Designing an antibody Fv against a fungal L-PSP family endoribonuclease

This site asks a binder to handle two kinds of chemistry at once: charged side chains that are costly to pull out of water, and aromatic and aliphatic ones close by. The target is an endoribonuclease L-PSP family protein from Dikarya. None of these antibodies has been made or assayed, so structures and outcomes alike are computed.

Target sequence: MPSFKSIVPPGPSEEWSIAYHYAQAIDLGNGFVKISGQGGWDEKGEIASDPQKEVELTIKNVDDVFKAAGLRGWEDVYYVRSYHLDIDATLPFVGEALKKRIPGHRPGCTATGVTRLALPTMKLEIEVDAKKHTE

Starting Fv: VH: QVQLVQSGAEVKKPGASVKVSCKAFGYTFKYYRIHWVRQAPGQGLEWVGWISPYSGYTNYAQKFQGRVTMTRDTSISTAYMELSRLRSDDTAVYYCARYQPFGSPYDIWGQGTMVTVSS VL: DIQMTQSPSSVSASVGDRVTIACRASESIYNVVNWYQQRPGKAPQLLIYANDNLQSGVPSRFSGSGSGTDFTLTINSLQPEDFATYYCQQGYNKTYTFGGGTKLEIK

Folding the sequences together gives this model.
Amino acid sequence: MPSFKSIVPPGPSEEWSIAYHYAQAIDLGNGFVKISGQGGWDEKGEIASDPQKEVELTIKNVDDVFKAAGLRGWEDVYYVRSYHLDIDATLPFVGEALKKRIPGHRPGCTATGVTRLALPTMKLEIEVDAKKHTE
Amino acid sequence: QVQLVQSGAEVKKPGASVKVSCKAFGYTFKYYRIHWVRQAPGQGLEWVGWISPYSGYTNYAQKFQGRVTMTRDTSISTAYMELSRLRSDDTAVYYCARYQPFGSPYDIWGQGTMVTVSS
Amino acid sequence: DIQMTQSPSSVSASVGDRVTIACRASESIYNVVNWYQQRPGKAPQLLIYANDNLQSGVPSRFSGSGSGTDFTLTINSLQPEDFATYYCQQGYNKTYTFGGGTKLEIK
């Protein structure tokens, strides 16, 4: 019987998880973990105004969820979805960041332009699917 | 009914402190930030800062750093703003407003608290 | 700080008129502008958030438009209850700056 484990690490997003009734990650109980979309917020939950900094913080915030979920890091990710307010402004920075983090690993990827993201100041959101390392 | 109810008007002398309260009704207080905004007589709106009732974190406008302290008591769903070393140009109506990080920000405002600083 | 410059500072108009109020940000805030109405002696009320999203309960004669640095609040078919001061506000960065306000007087 599958049993989902909700993961809500401490930090600014914990407040939102509780207020808006969602988890930062779901462990499916079979080695697969789905990570809710992350944005480029600082320790107080404020979005970076510089697009490159926003991308860097988004990647860091995903890293923090990896730790809480028992994942090694980006090498456990098999699919990345990125959502962009202005795809030309932020997609190249996302590509650079992933190449730096996992130069030997190419997850599946979808990048999409959108008209609005959940926090009004967000220009980027990234959700990932991961599988825990076996053995 | 969702609302924010503030404490009554205050008259203070220069150099004193004032503490304004903002009590929340009809929603779960700790899930939403409280922002404080003031309005001097005949003037526009000026942001003072915010507090997260969940974490206790605060962020203050640079103009008020060192003079403002925002606190909360989650057991009675109340936020507080204390302004010290009052000057005559601190005379204003002080509003609290609920901040929704997703959706419509400042959707609920308190009725305002007049703080008058005079010698 | 992102400065928000609002114009005009006041306007007189008749019931039924179409009124526009402009707001200019000192740097790009994308679509992150909010509009408030404040009637005399009352707290501000949210009209429009994130540029063009109408707050629940606000009449459809109010609308927002613009992007980047230049934004407009429009009131179509002005009503007597629209006598108020209107404020824009940027919610883009950590300073939450308001415009100087526009007083709308109804003849």

Numbering is sequential along each chain, and the starting Fv is the first lead.

The first variant combines heavy-chain Y54R and T58N. Y54 hydrogen-bonds to target E14 and lies against E14, E15 and I18, while the T58 backbone bonds to target K44. As a result of the pair, predicted affinity is lost. No reliable pose emerges, but losing the ring's packing may cost more than a positive charge repays.

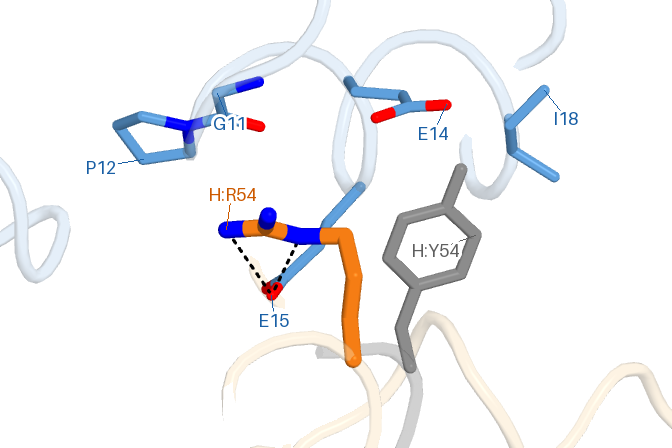
Heavy-chain Y54R near target E14, E15 and I18, with the old side chain gray, the new one orange and target residues blue. In every panel, a dashed line is a polar contact in that particular model; the text goes by what most predictions agree on, which may be fewer bonds.

Next come heavy-chain R33S and light-chain Y96V. R33 bonds to the target K44 backbone and forms a salt bridge with E46, which Y96 also hydrogen-bonds. Benchmarked against the current lead, this variant ranks lower for predicted binding. Its placement is uncertain, though taking two partners from one carboxylate is a plausible cause.

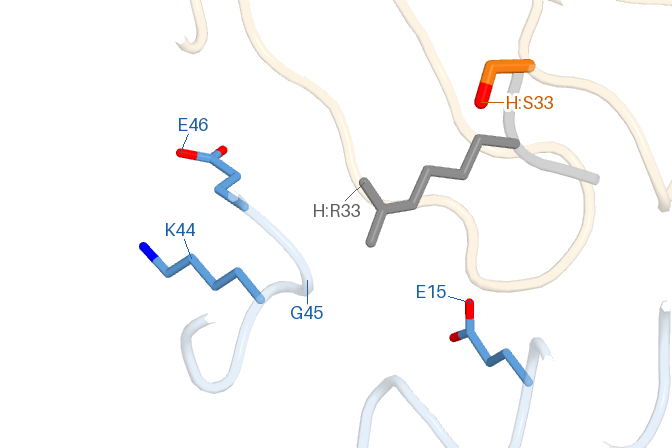
Heavy-chain R33S beside target K44, G45 and E46.

Heavy-chain N59Y is paired with light-chain Y92L. N59 grazes target K44 and E46, whereas Y92 hydrogen-bonds to target K123 and the S49 backbone. With both in place, the binder is predicted to underperform the current lead. The model settles on no pose, but leucine cannot make tyrosine's side-chain hydrogen bonds.

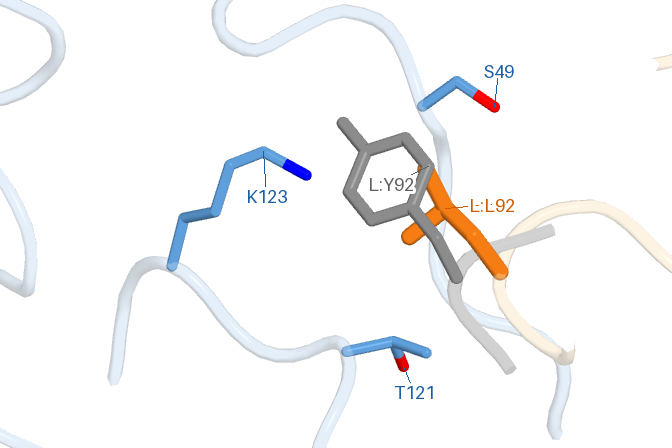
Light-chain Y92L near target S49, T121 and K123.

Heavy-chain S55K and light-chain N53K replace a serine that brushes target E15 and an asparagine bonded to target R116. Predicted affinity is gained, and this becomes the current lead. K55 forms a salt bridge with target E14, K53 finds no stable partner, and heavy-chain R33 loses its bridge to target E46. The new charge pair is the likelier contributor, although neither mutation is tested alone.

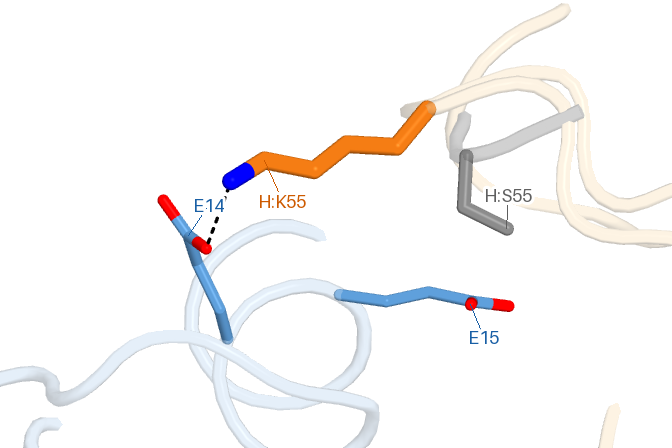
Heavy-chain S55K beside target E14 and E15.

Heavy-chain S52Y and light-chain Y92R change a serine bonded to target E15 and a ring now resting on target S49 and T121. Against the current lead, predicted binding ranks far lower. Without a dependable pose, crowding at 52 and repulsion between R92 and target K123 are only possibilities.

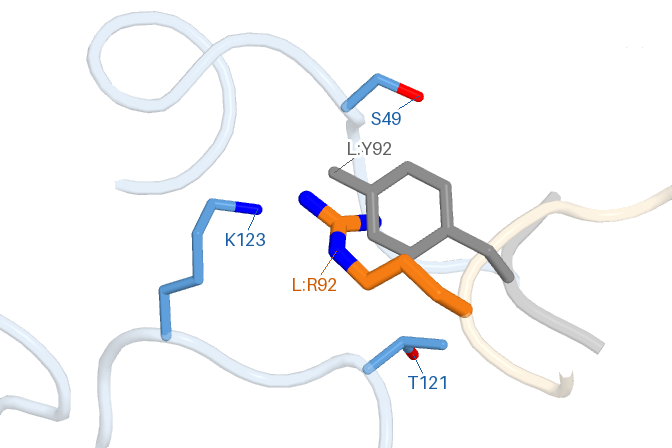
Light-chain Y92R near target S49, T121 and K123.

Heavy-chain S52A and N59W alter the same serine and the asparagine skimming target K44 and E46. The modelled binder underperforms the current lead. W59 packs against target K44 and heavy-chain R33 regains its E46 bridge, but A52 hardly reaches target E15. The missing hydrogen bond may matter, or tryptophan may fit poorly.

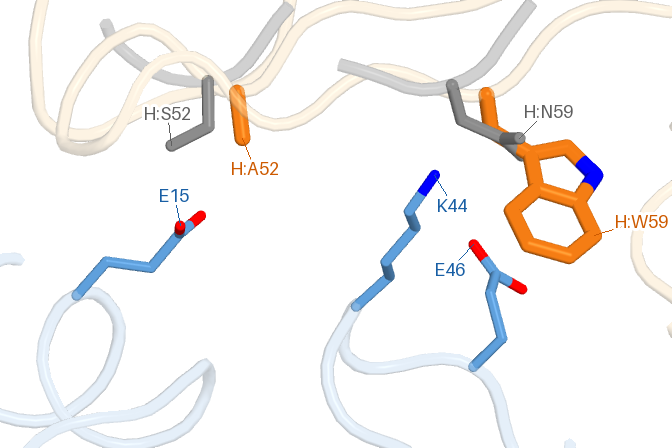
Heavy-chain N59W and S52A with target E15, K44 and E46.

Heavy-chain N59Q and F102H pair that lightly engaged asparagine with a ring nestled among target W16, Y20, A118 and L119. As a result, computed affinity drops. No trustworthy pose results, but histidine is probably too polar for this hydrophobic patch.

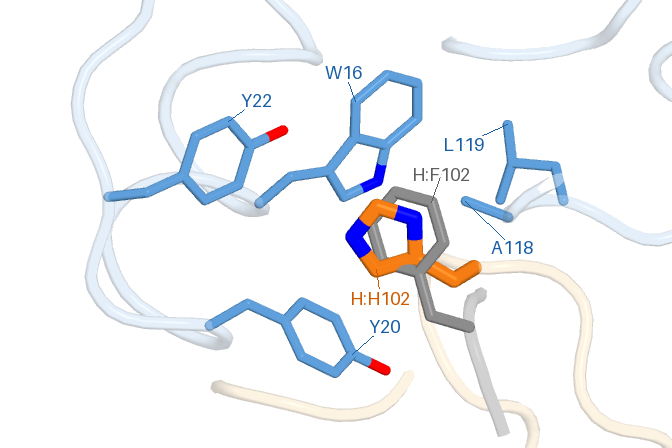
Heavy-chain F102H among target W16, Y20, A118 and L119.

Heavy-chain S52G and F102Y remove the hydroxyl bonded to target E15 and add one to that same ring. The variant ranks about level with the current lead for predicted binding and is not carried forward. G52 makes no lasting contact, and Y102 keeps target Y20, A118 and L119 but not W16. Heavy-chain R33 gains contacts with target G45 and E46, perhaps offsetting the losses.

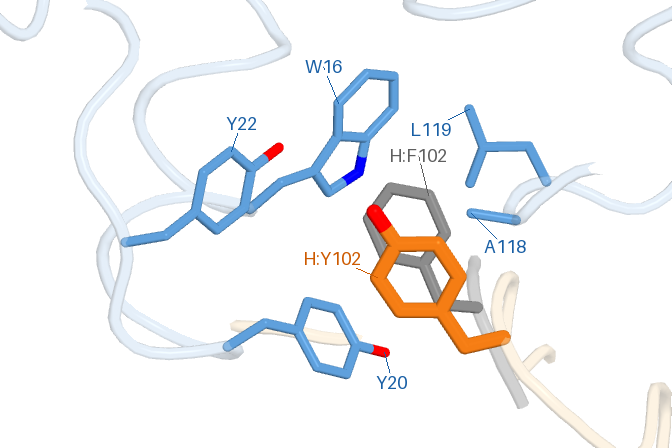
Heavy-chain F102Y among target W16, Y20, A118 and L119.

Heavy-chain R33Q and P101F come next. In the current lead, R33 engages target E15 and the K44 backbone, and P101 leans on target Y20. With these mutations, the binder is expected to fall far behind. The pose is unresolved, so lost charge, excess bulk at 101 or both could be responsible.

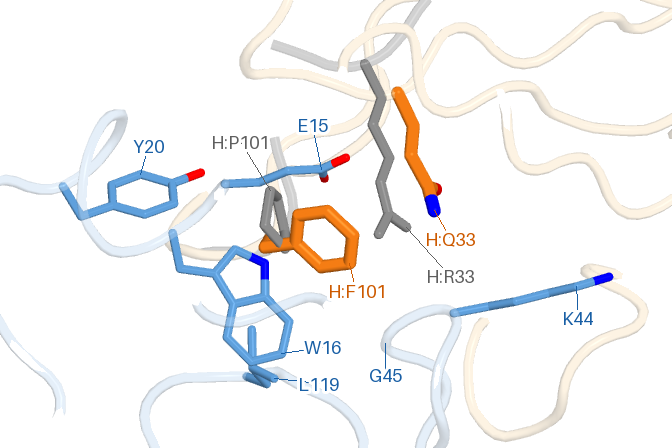
Heavy-chain P101F and R33Q with target E15, W16, Y20 and K44.

Heavy-chain P53G and P101L replace two prolines, the first without a steady contact and the second against target Y20. Predicted affinity rises sharply, and both join the current lead. L101 packs against target W16 and L119, while G53 stays out of contact. Heavy-chain K55 adds contacts with target E15, and R33 moves its salt bridge from target E15 to E46. Leucine plausibly fills the hydrophobic patch better, and glycine may let its loop adjust.

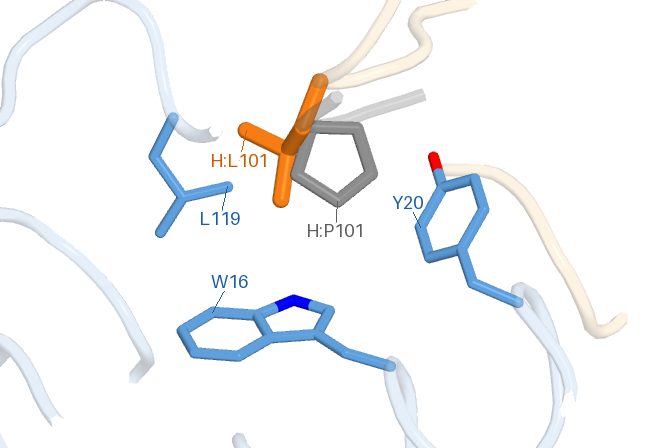
Heavy-chain P101L with target W16, Y20 and L119.

Heavy-chain S52N and L101I change the serine bonded to target E15 and the leucine on target W16 and L119. Benchmarked against the current lead, computed binding ranks lower. Both new residues keep those partners, so their own contacts do not explain it. Heavy-chain K55 loses target E15 and Y57 loses target G11, suggesting a shift in their loop.

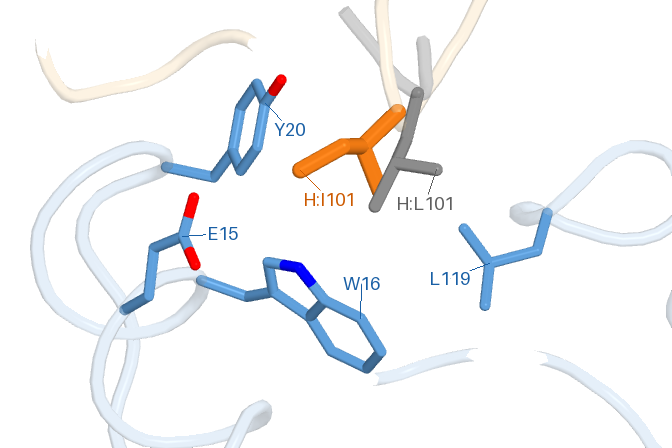
Heavy-chain L101I with target W16, Y20 and L119.

Heavy-chain W50Y comes with light-chain V32S. W50 covers and hydrogen-bonds to target E46, and V32 touches target T121. With both in place, the binder is predicted to do far worse than the current lead. Yet Y50 keeps E46 and bonds to the target K44 backbone, and S32 bonds to the target P120 backbone. These bonds may not repay the smaller nonpolar surface, or the contacts lost by heavy-chain Y57 and N59.

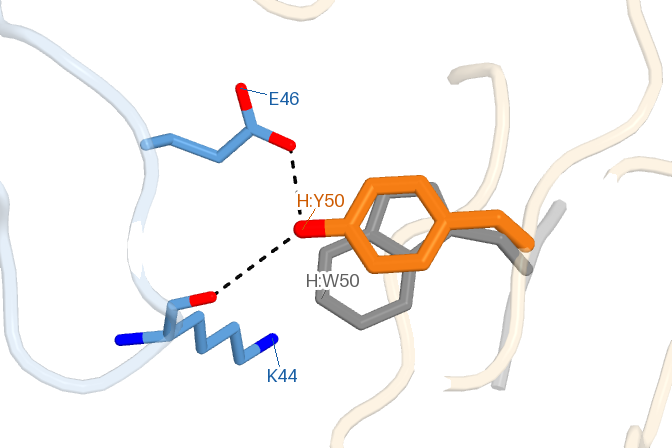
Heavy-chain W50Y beside target K44 and E46.

Heavy-chain Y57H and L101K alter a ring spanning target G11, P12, E15 and K44, and the leucine on target W16 and L119. The result is a large loss of predicted affinity. H57 disengages, while K101 keeps both packing partners and bonds to the target G45 backbone. Lost ring packing and a charge in hydrophobic surroundings are both likely costs.

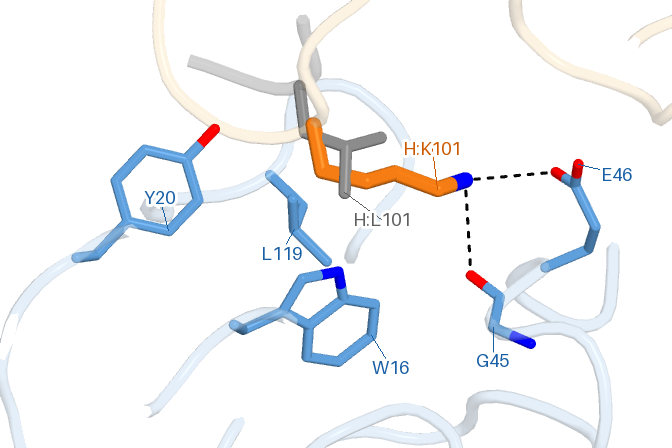
Heavy-chain L101K with target W16, G45 and L119.

Heavy-chain K55N and L101P replace the lysine holding target E14 and E15 and the leucine against target W16 and L119. This variant ranks far below the current lead in modelled binding. P101 still reaches both residues, but N55 has no stable partner, and heavy-chain R33 loses its bridge to target E46. Heavy-chain G53 is still present, so it apparently cannot sustain the earlier gain alone.

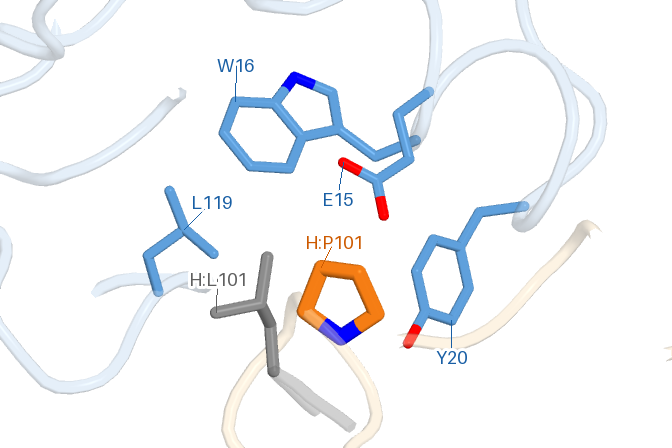
Heavy-chain L101P with target W16, Y20 and L119.

Heavy-chain F102L and S104M change the ring on target Y20, A118 and L119 and a serine with no persistent contact. With both in place, the binder is predicted to outbind the current lead, and replaces it. L102 keeps the same partners, M104 gains none, and heavy-chain R33 recovers its bond to the target K44 backbone. The contacts explain little, though a better-fitting loop is possible.

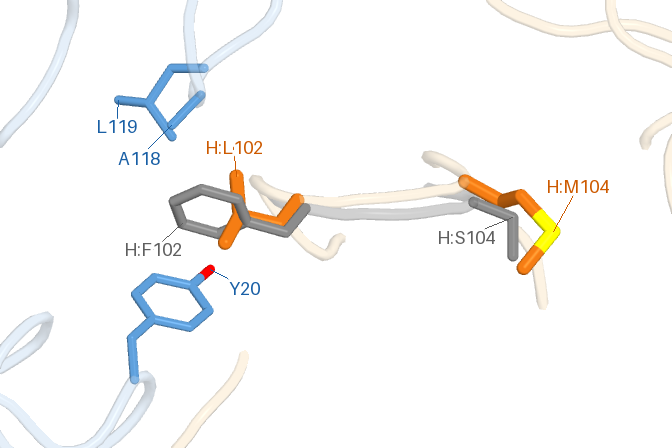
Heavy-chain F102L and S104M with target Y20, A118 and L119.

The best design carries heavy-chain P53G, S55K, P101L, F102L and S104M plus light-chain N53K, and ranks far above the start in predicted binding.

Final Fv: VH: QVQLVQSGAEVKKPGASVKVSCKAFGYTFKYYRIHWVRQAPGQGLEWVGWISGYKGYTNYAQKFQGRVTMTRDTSISTAYMELSRLRSDDTAVYYCARYQLLGMPYDIWGQGTMVTVSS VL: DIQMTQSPSSVSASVGDRVTIACRASESIYNVVNWYQQRPGKAPQLLIYANDKLQSGVPSRFSGSGSGTDFTLTINSLQPEDFATYYCQQGYNKTYTFGGGTKLEIK

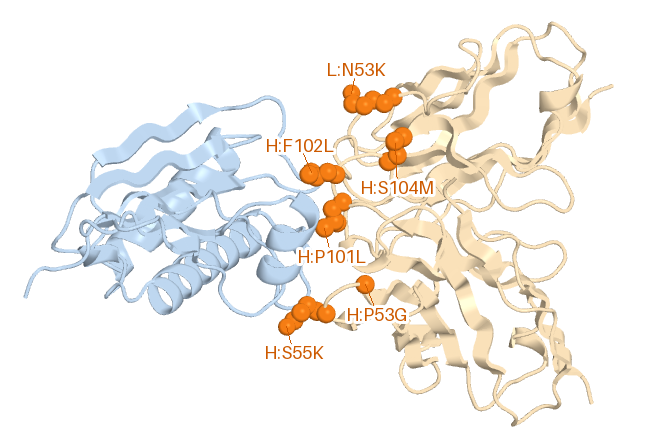
The final complex, with the target pale blue, the binder pale orange and the mutated side chains as orange spheres.

For this target, the predictions favor leucines at heavy-chain 101 and 102 against the patch of target W16, Y20, A118 and L119. For the acidic residues, they favor heavy-chain K55 facing target E14, and heavy-chain R33 and W50 with light-chain Y96 around target E46. They also favor keeping tyrosines at heavy-chain 54 and 57 and light-chain 92 for broad packing, and a small residue at heavy-chain 52.

They disfavor variants that put charge or a large ring at heavy-chain 101, put histidine at 102, or strip target E46 of its partners, and added hydrogen bonds are no guarantee of a gain. Since every mutation comes in a pair, each single-position preference remains an inference.